# Mutational analysis of a minibinder against a Bosea transposase DDE domain-containing protein

The starting design was an 83-residue helical minibinder that rested its first and third helices against a helical surface of the target, a transposase DDE domain-containing protein from Bosea (possibly a single domain of it).

Target sequence: MNAVALESFNTWIGWAQCDLRSLPTADEAPKSRSLLLSTARHSVRHALVAANKLGCSARKALCLRVLNWIAADMRRLPS

Starting binder sequence: PSRREREEARRFARDLRSRAVELYAAVRNGDDPAEVRRRVEDLLEEVRRLPPPEGMPPSYSIALYEAVRQFLRDALEELDARQ

Here is the predicted structure of the unmutated complex.
């Protein structure tokens, strides 16, 4: 197993989780929500790169599910 | 590594990420792009020179520094997109 790729995945996923757990409501702070979704998206995209290096289909599927959720949530944000 | 050393390494990693996120926020807030770019490039150079921290396994420190560098490059890409 590629230890650097594993730690990279864990690092990026952990950063995305932190951002997603901290999301304010769109009514409360729409700009802050948009920022956290953007940083979470960047974090998950890089986690997907690491999952690909690991050859781990479960981690790849998780990343894709989270990316789809973020994209859907971003579409619901006010312009 | 001791529990204290591991805890300090985690705090160091969190602080480094926080610095990178702050610069990304500055990009999105429309702060002076020349100043933000300079600060991002300064932090990239700082990270390049960092030794592996005590209390951090080598694979973790490599992954951490690569992640910070990539996040800062993402910030530069966003900056370029906003002019």
């Amino acid at each position: 197993m590629n230890a650097v790729a594993l730690e990279s995945f864990n690092t990026w996923i952990g950063w995305a989780q932190c951002d997603l757990r901290s999301l304010p409501t769109a009514d409360e702070a729409p700009k802050s929500r948009s920022l956290l979704l953007s940083t979470a998206r960047h974090s998950v995209r890089h986690a997907l790169v690491a999952a690909n290096k690991l050859g781990c289909s479960a981690r790849k599927a998780l990343c894709l599910r989270v990316l789809n959720w973020i994209a859907a949530d971003m579409r619901r944000l006010p312009s | 590594p001791s529990r204290r050393e591991r805890e300090e390494a985690r705090r160091f990693a969190r602080d480094l990420r926080s610095r990178a996120v702050e610069l990304y926020a500055a990009v999105r807030n429309g702060d002076d792009p020349a100043e933000v770019r300079r600060r991002v490039e300064d932090l990239l150079e700082e990270v390049r020179r960092l030794p592996p921290p005590e209390g951090m396994p080598p694979s973790y420190s490599i992954a951490l520094y690569e992640a910070v560098r990539q996040f800062l490059r993402d910030a530069l890409e966003e900056l370029d997109a906003r002019q």

On binder helix 1, R17 lay against target W15 and formed a salt bridge with D19. Binder Y24 contacted target T39 and H42, while A25 and R28 met L35, with R28 also hydrogen bonding to S38. On helix 3, Y60 and A63 covered target E7, and A67, V68, Q70, F71 and D74 ran along the surface formed by target W12, W15, T39, H42 and H46.

All structures and binding outcomes described here were computed, not measured.

## 1. R17L and A67L

Together, R17L and A67L made the binder a poorer predicted partner for the target. No reliable pose emerged, and the starting design remained the current lead. Leucine at 17 could not retain the salt bridge to target D19, and leucine at 67 may have been too bulky for the place alanine occupied against target W12 and W15.

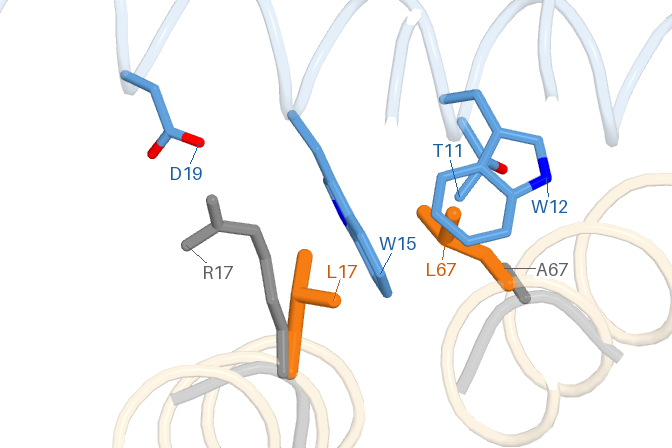
R17L and A67L laid onto the earlier pose near target W12, W15 and D19, with old side chains gray, new ones orange and target residues blue. Each close-up shows one of several predicted models, with close polar atoms joined by dashes; the description keeps to bonds found in a majority of the models.

## 2. R28Y and A63Y

R28Y with A63Y was expected to weaken binding, and the pair was dropped. The binder's placement became uncertain. Tyrosine may have been a poor substitute for the flexible arginine that reached target L35 and S38, or a ring at 63 may have crowded target E7.

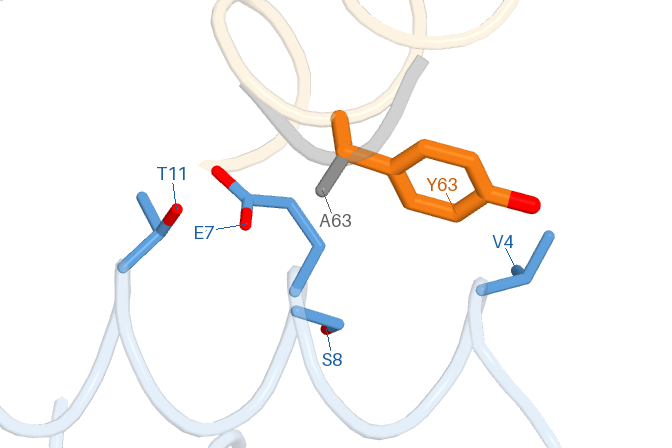
A63Y beside target V4, E7, S8 and T11.

## 3. S59M and Y60N

Predicted binding after S59M and Y60N was reduced, so the current lead stood. Binder S59 had only grazed target E7, whereas Y60 had rested against it. The shorter asparagine plausibly gave up that coverage, although the variant had no dependable pose in which to check this.

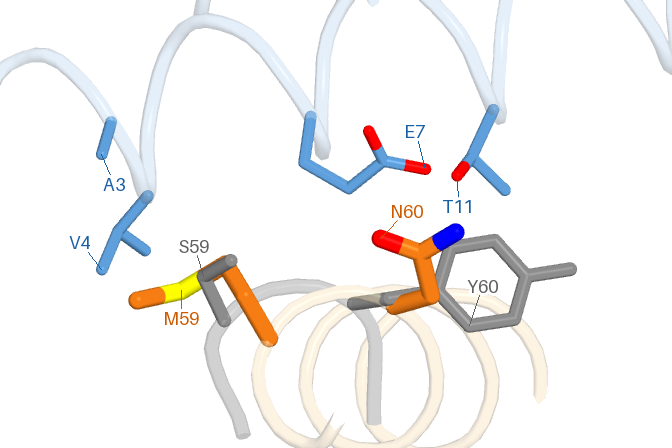
S59M and Y60N near target A3, V4, E7 and T11.

## 4. N29D and E66R

The N29D/E66R variant was predicted to engage the target more strongly than the current lead, and replaced it. Neither original residue had made steady target contact. Binder D29 now formed a salt bridge with target K31, while R66 brushed target V4. Packing was lost between binder Y24 and target H42, and between binder F71 and target W12. The new charge pair was the likeliest source of the gain, though it was not tested alone.

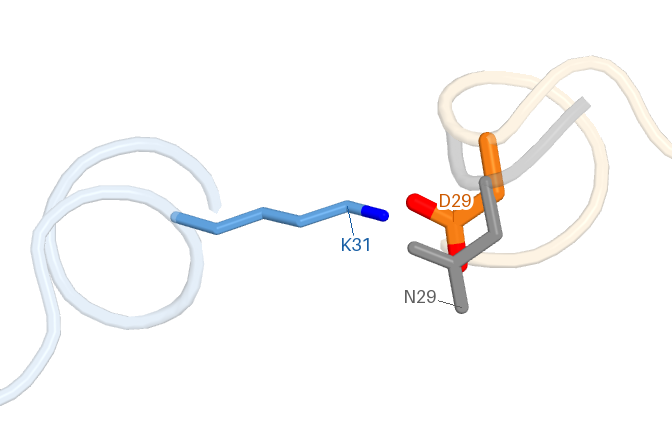
N29D beside target K31.

## 5. V21I and R28L

V21I with R28L appeared strongly detrimental to predicted binding and was discarded. In the current lead, binder R28 lay along target L35 and hydrogen bonded to S34 and S38, bonds that a leucine side chain cannot make. V21 had only skimmed target T39. With no trustworthy pose, the two effects could not be separated.

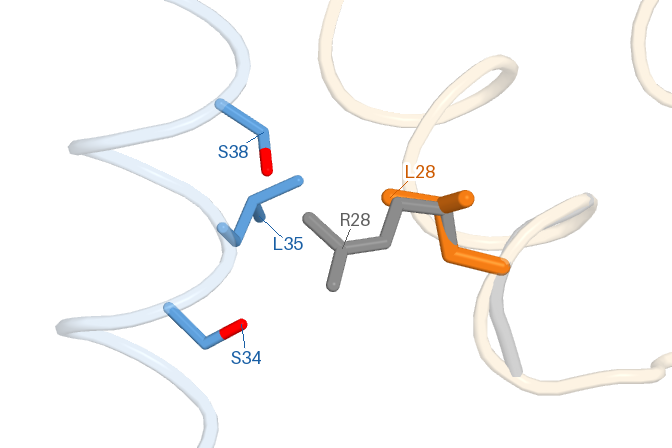
R28L laid onto the earlier pose near target S34, L35 and S38.

## 6. A67L and Q70Y

A67L and Q70Y left the binder with weaker modelled binding and no well-defined pose, and were not kept. Both enlarged residues that met target W12, with A67 also touching W15 and Q70 touching H46. This second setback involving A67L suggested limited room beside the tryptophans, although another mutation accompanied it each time.

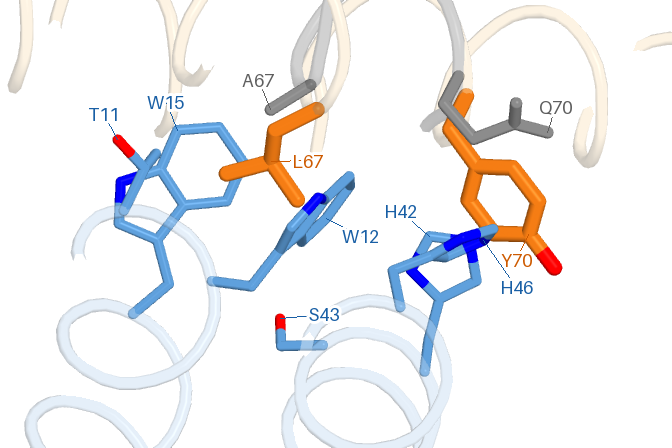
A67L and Q70Y laid onto the earlier pose near target W12, W15, H42 and H46.

## 7. E41L and F71K

E41L with F71K was expected to weaken binding greatly, and the current lead was retained. The variant could not be placed with confidence. Binder E41, on helix 2, had no steady target contact, but F71 had nestled against target W15, T39 and H42. Putting a charge in place of that nonpolar ring was the more probable cause.

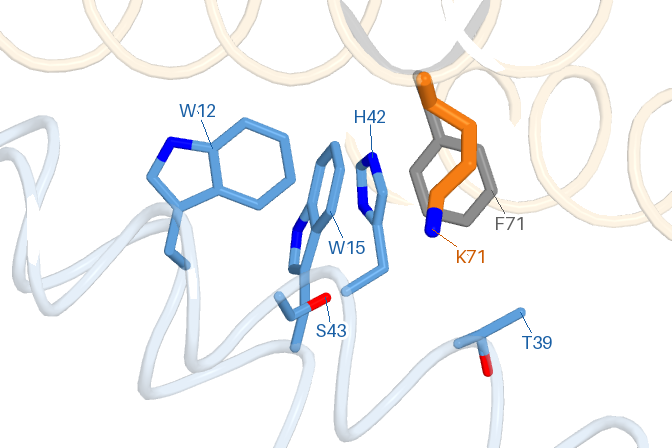
F71K laid onto the earlier pose near target W12, W15, T39 and H42.

## 8. D29M and Y60E

Computed binding after D29M and Y60E was sharply reduced, and neither was carried forward. No convincing pose was found. Methionine removed the charge that paired with target K31, and glutamate put a negative charge where tyrosine had covered target E7. Both ends of the interface thus probably became electrostatically less suitable.

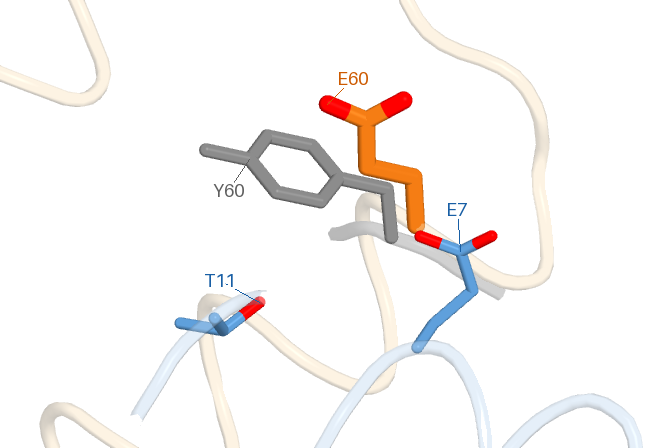
Y60E near target E7 and T11.

## 9. A25W and D29W

The A25W/D29W variant was predicted to engage the target far less strongly than the current lead, and was set aside. Its pose was unresolved. Binder A25 had fitted against target L35, where tryptophan probably lacked room, and W29 could not maintain the salt bridge to target K31.

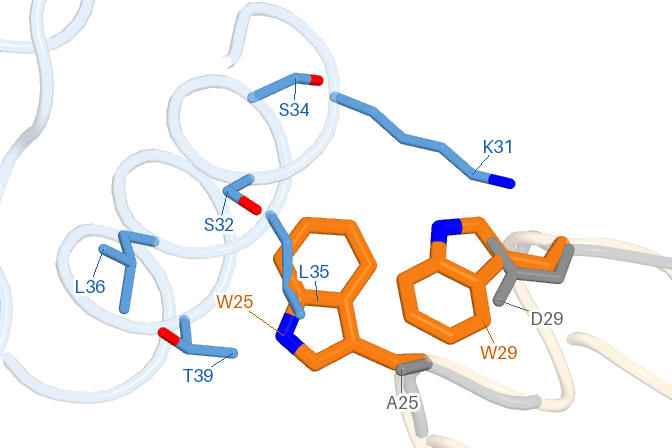
A25W and D29W laid onto the earlier pose near target K31, S34, L35 and T39.

## 10. A25G and D74I

A25G with D74I appeared highly detrimental to computed binding, leaving the current lead in place. Glycine removed the methyl group that met target L35 and tends to destabilize helices. Isoleucine could not reproduce the hydrogen bonds from binder D74 to target H42 and H46. Either change might explain why no settled pose was obtained.

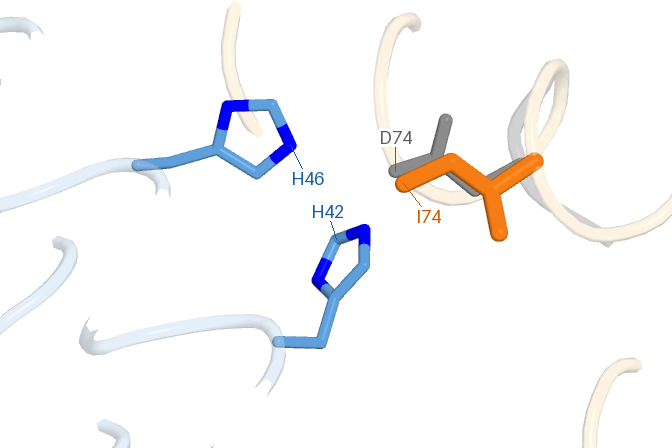
D74I laid onto the earlier pose near target H42 and H46.

## 11. R28T and Y60R

R28T and Y60R made the binder a better predicted partner, and this variant became the current lead. Binder R60 kept the packing against target E7 and added a salt bridge to it. T28 lost the hydrogen bonds to target S34 and S38 and only grazed L35. Elsewhere, binder Y24 regained contact with target H42 and F71 with W12, while F71's packing and D74's hydrogen bond to H42 were lost. The new charge pair plausibly outweighed the losses at 28, showing that arginine there was not indispensable in the model.

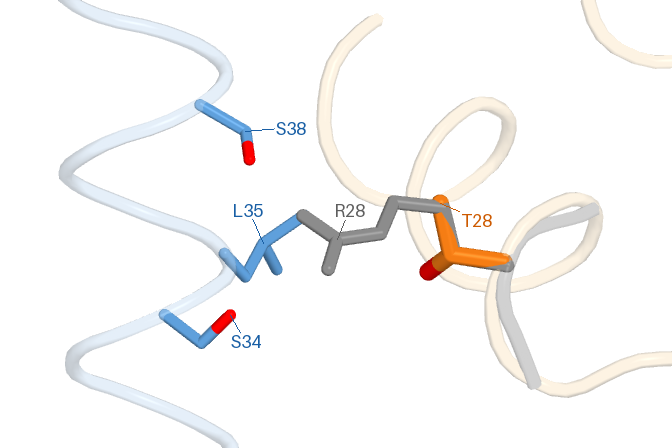
R28T near target S34, L35 and S38.

## 12. A13F and T28R

A13F with T28R was expected to improve binding substantially, and both were carried forward. The restored R28 lay along target L35 and hydrogen bonded to S34, including its backbone. Binder V21 gained packing against target L35 and T39, and L64 against W15, while Y24 lost contact with target H42 and S59 with A3. Position 13 made no steady target contact as either residue. Having arginine at both 28 and 60 offered a likely explanation, but an indirect contribution from F13 could not be excluded.

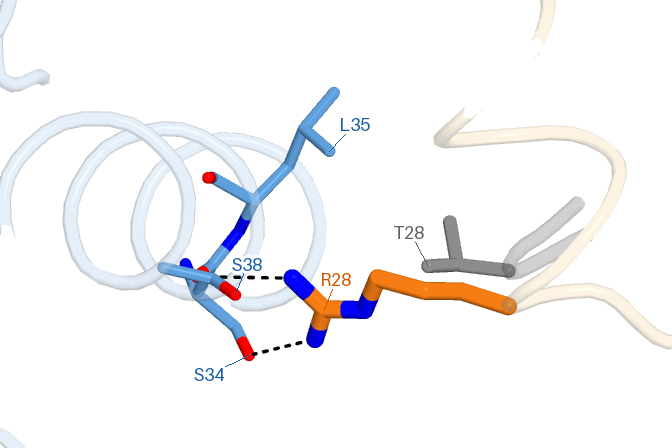
T28R near target S34, L35 and S38.

## 13. R28I and D74L

Predicted binding after R28I and D74L was greatly reduced, and the current lead was unchanged. Nonpolar side chains replaced the hydrogen-bonding partners of target S34 (binder R28) and of target H42 and H46 (binder D74). Losing both polar anchors probably accounted for the lack of a credible pose.

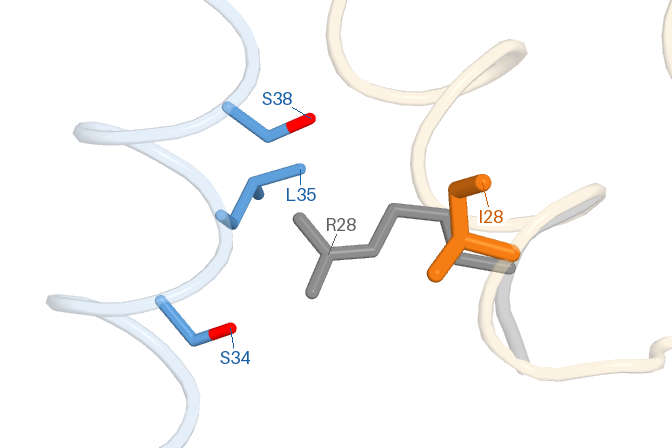
R28I laid onto the earlier pose near target S34, L35 and S38.

## 14. R28H and S59A

The R28H/S59A variant was modelled as engaging the target much less strongly than the current lead, and was not adopted. H28 made no steady target contact, apparently lacking arginine's reach to target S34 and L35. A59 lost serine's marginal contact with target E7, which seemed the lesser change.

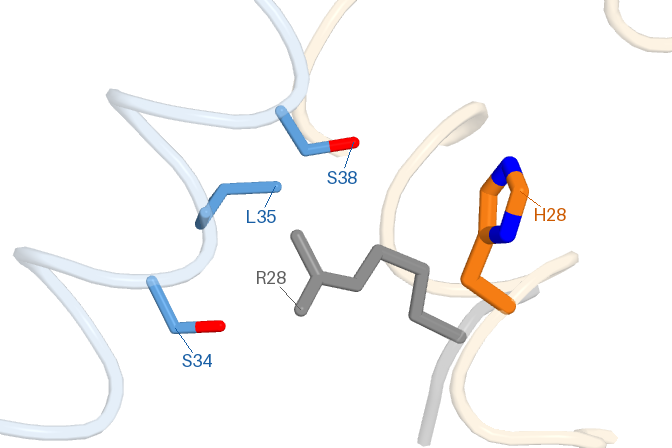
R28H near target S34, L35 and S38.

## 15. R28H and R60Y

R28H with R60Y appeared severely detrimental to predicted binding and was also dropped. The pose became unreliable. Besides removing the arginine beside target S34 and L35, the variant gave up R60, which in the current lead formed a salt bridge with target E7 and a hydrogen bond with T11. The returning tyrosine could not supply that charge.

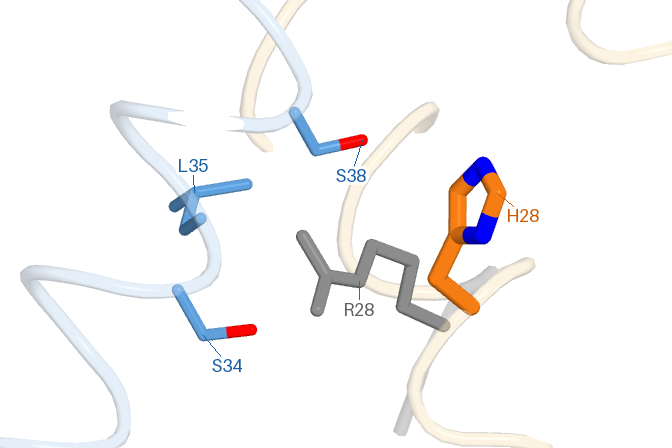
R28H in the R28H/R60Y variant, near target S34, L35 and S38.

## 16. S59A and F71L

S59A and F71L lowered the binder's predicted affinity, and the current lead was kept. A59 grazed target E7 as serine had. L71 still met target H42 but no longer T39, suggesting that leucine filled the site less completely than phenylalanine. Binder V21 and Y24 also lost packing against target L35, and R28 lost its bond to the S34 backbone while gaining contact with S38.

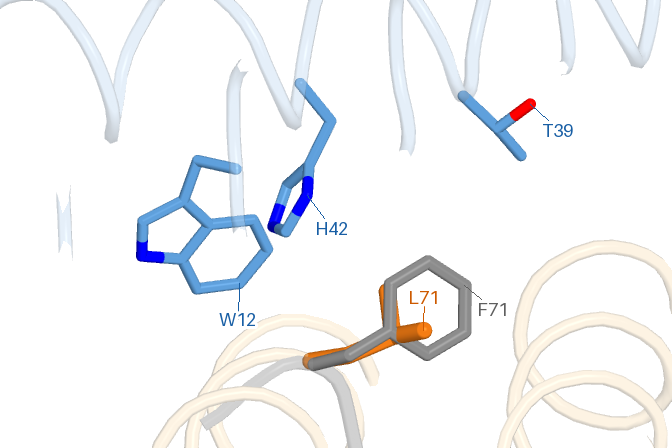
F71L near target W12, T39 and H42.

## Final design and target preferences

The best design was variant 12, which differed from the start by A13F, N29D, Y60R and E66R. It was predicted to bind far better than the starting design, with a confidently modelled interface.

Final binder sequence: PSRREREEARRFFRDLRSRAVELYAAVRDGDDPAEVRRRVEDLLEEVRRLPPPEGMPPSRSIALYRAVRQFLRDALEELDARQ

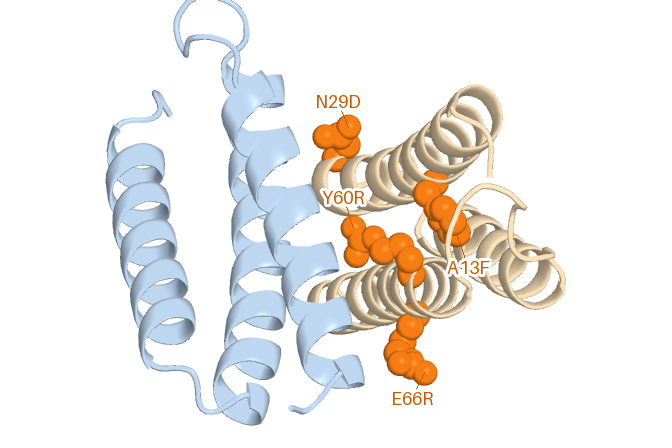
The final complex, with the target pale blue, the binder pale orange and side chains that differ from the start shown as orange spheres.

Because mutations came in pairs, preferences at single positions remained inferences. The predictions favored complementary charges around the interface: binder R60 against target E7, D29 against K31, and R17 against D19. They also favored a long hydrogen-bonding arginine at 28 beside target S34 and L35, and aspartate at 74 for target H42 and H46.

Between these anchors, the preferred design placed binder V21, Y24 and A25 against target L35, and L64, A67 and V68 against W15. Q70 met target W12 and H46, and the aromatic F71 spanned T39 and H42. The predictions argued against enlarging the alanines at 25, 63 and 67, placing a negative charge opposite target E7, putting lysine or a smaller side chain at 71, and replacing the polar anchors with nonpolar residues.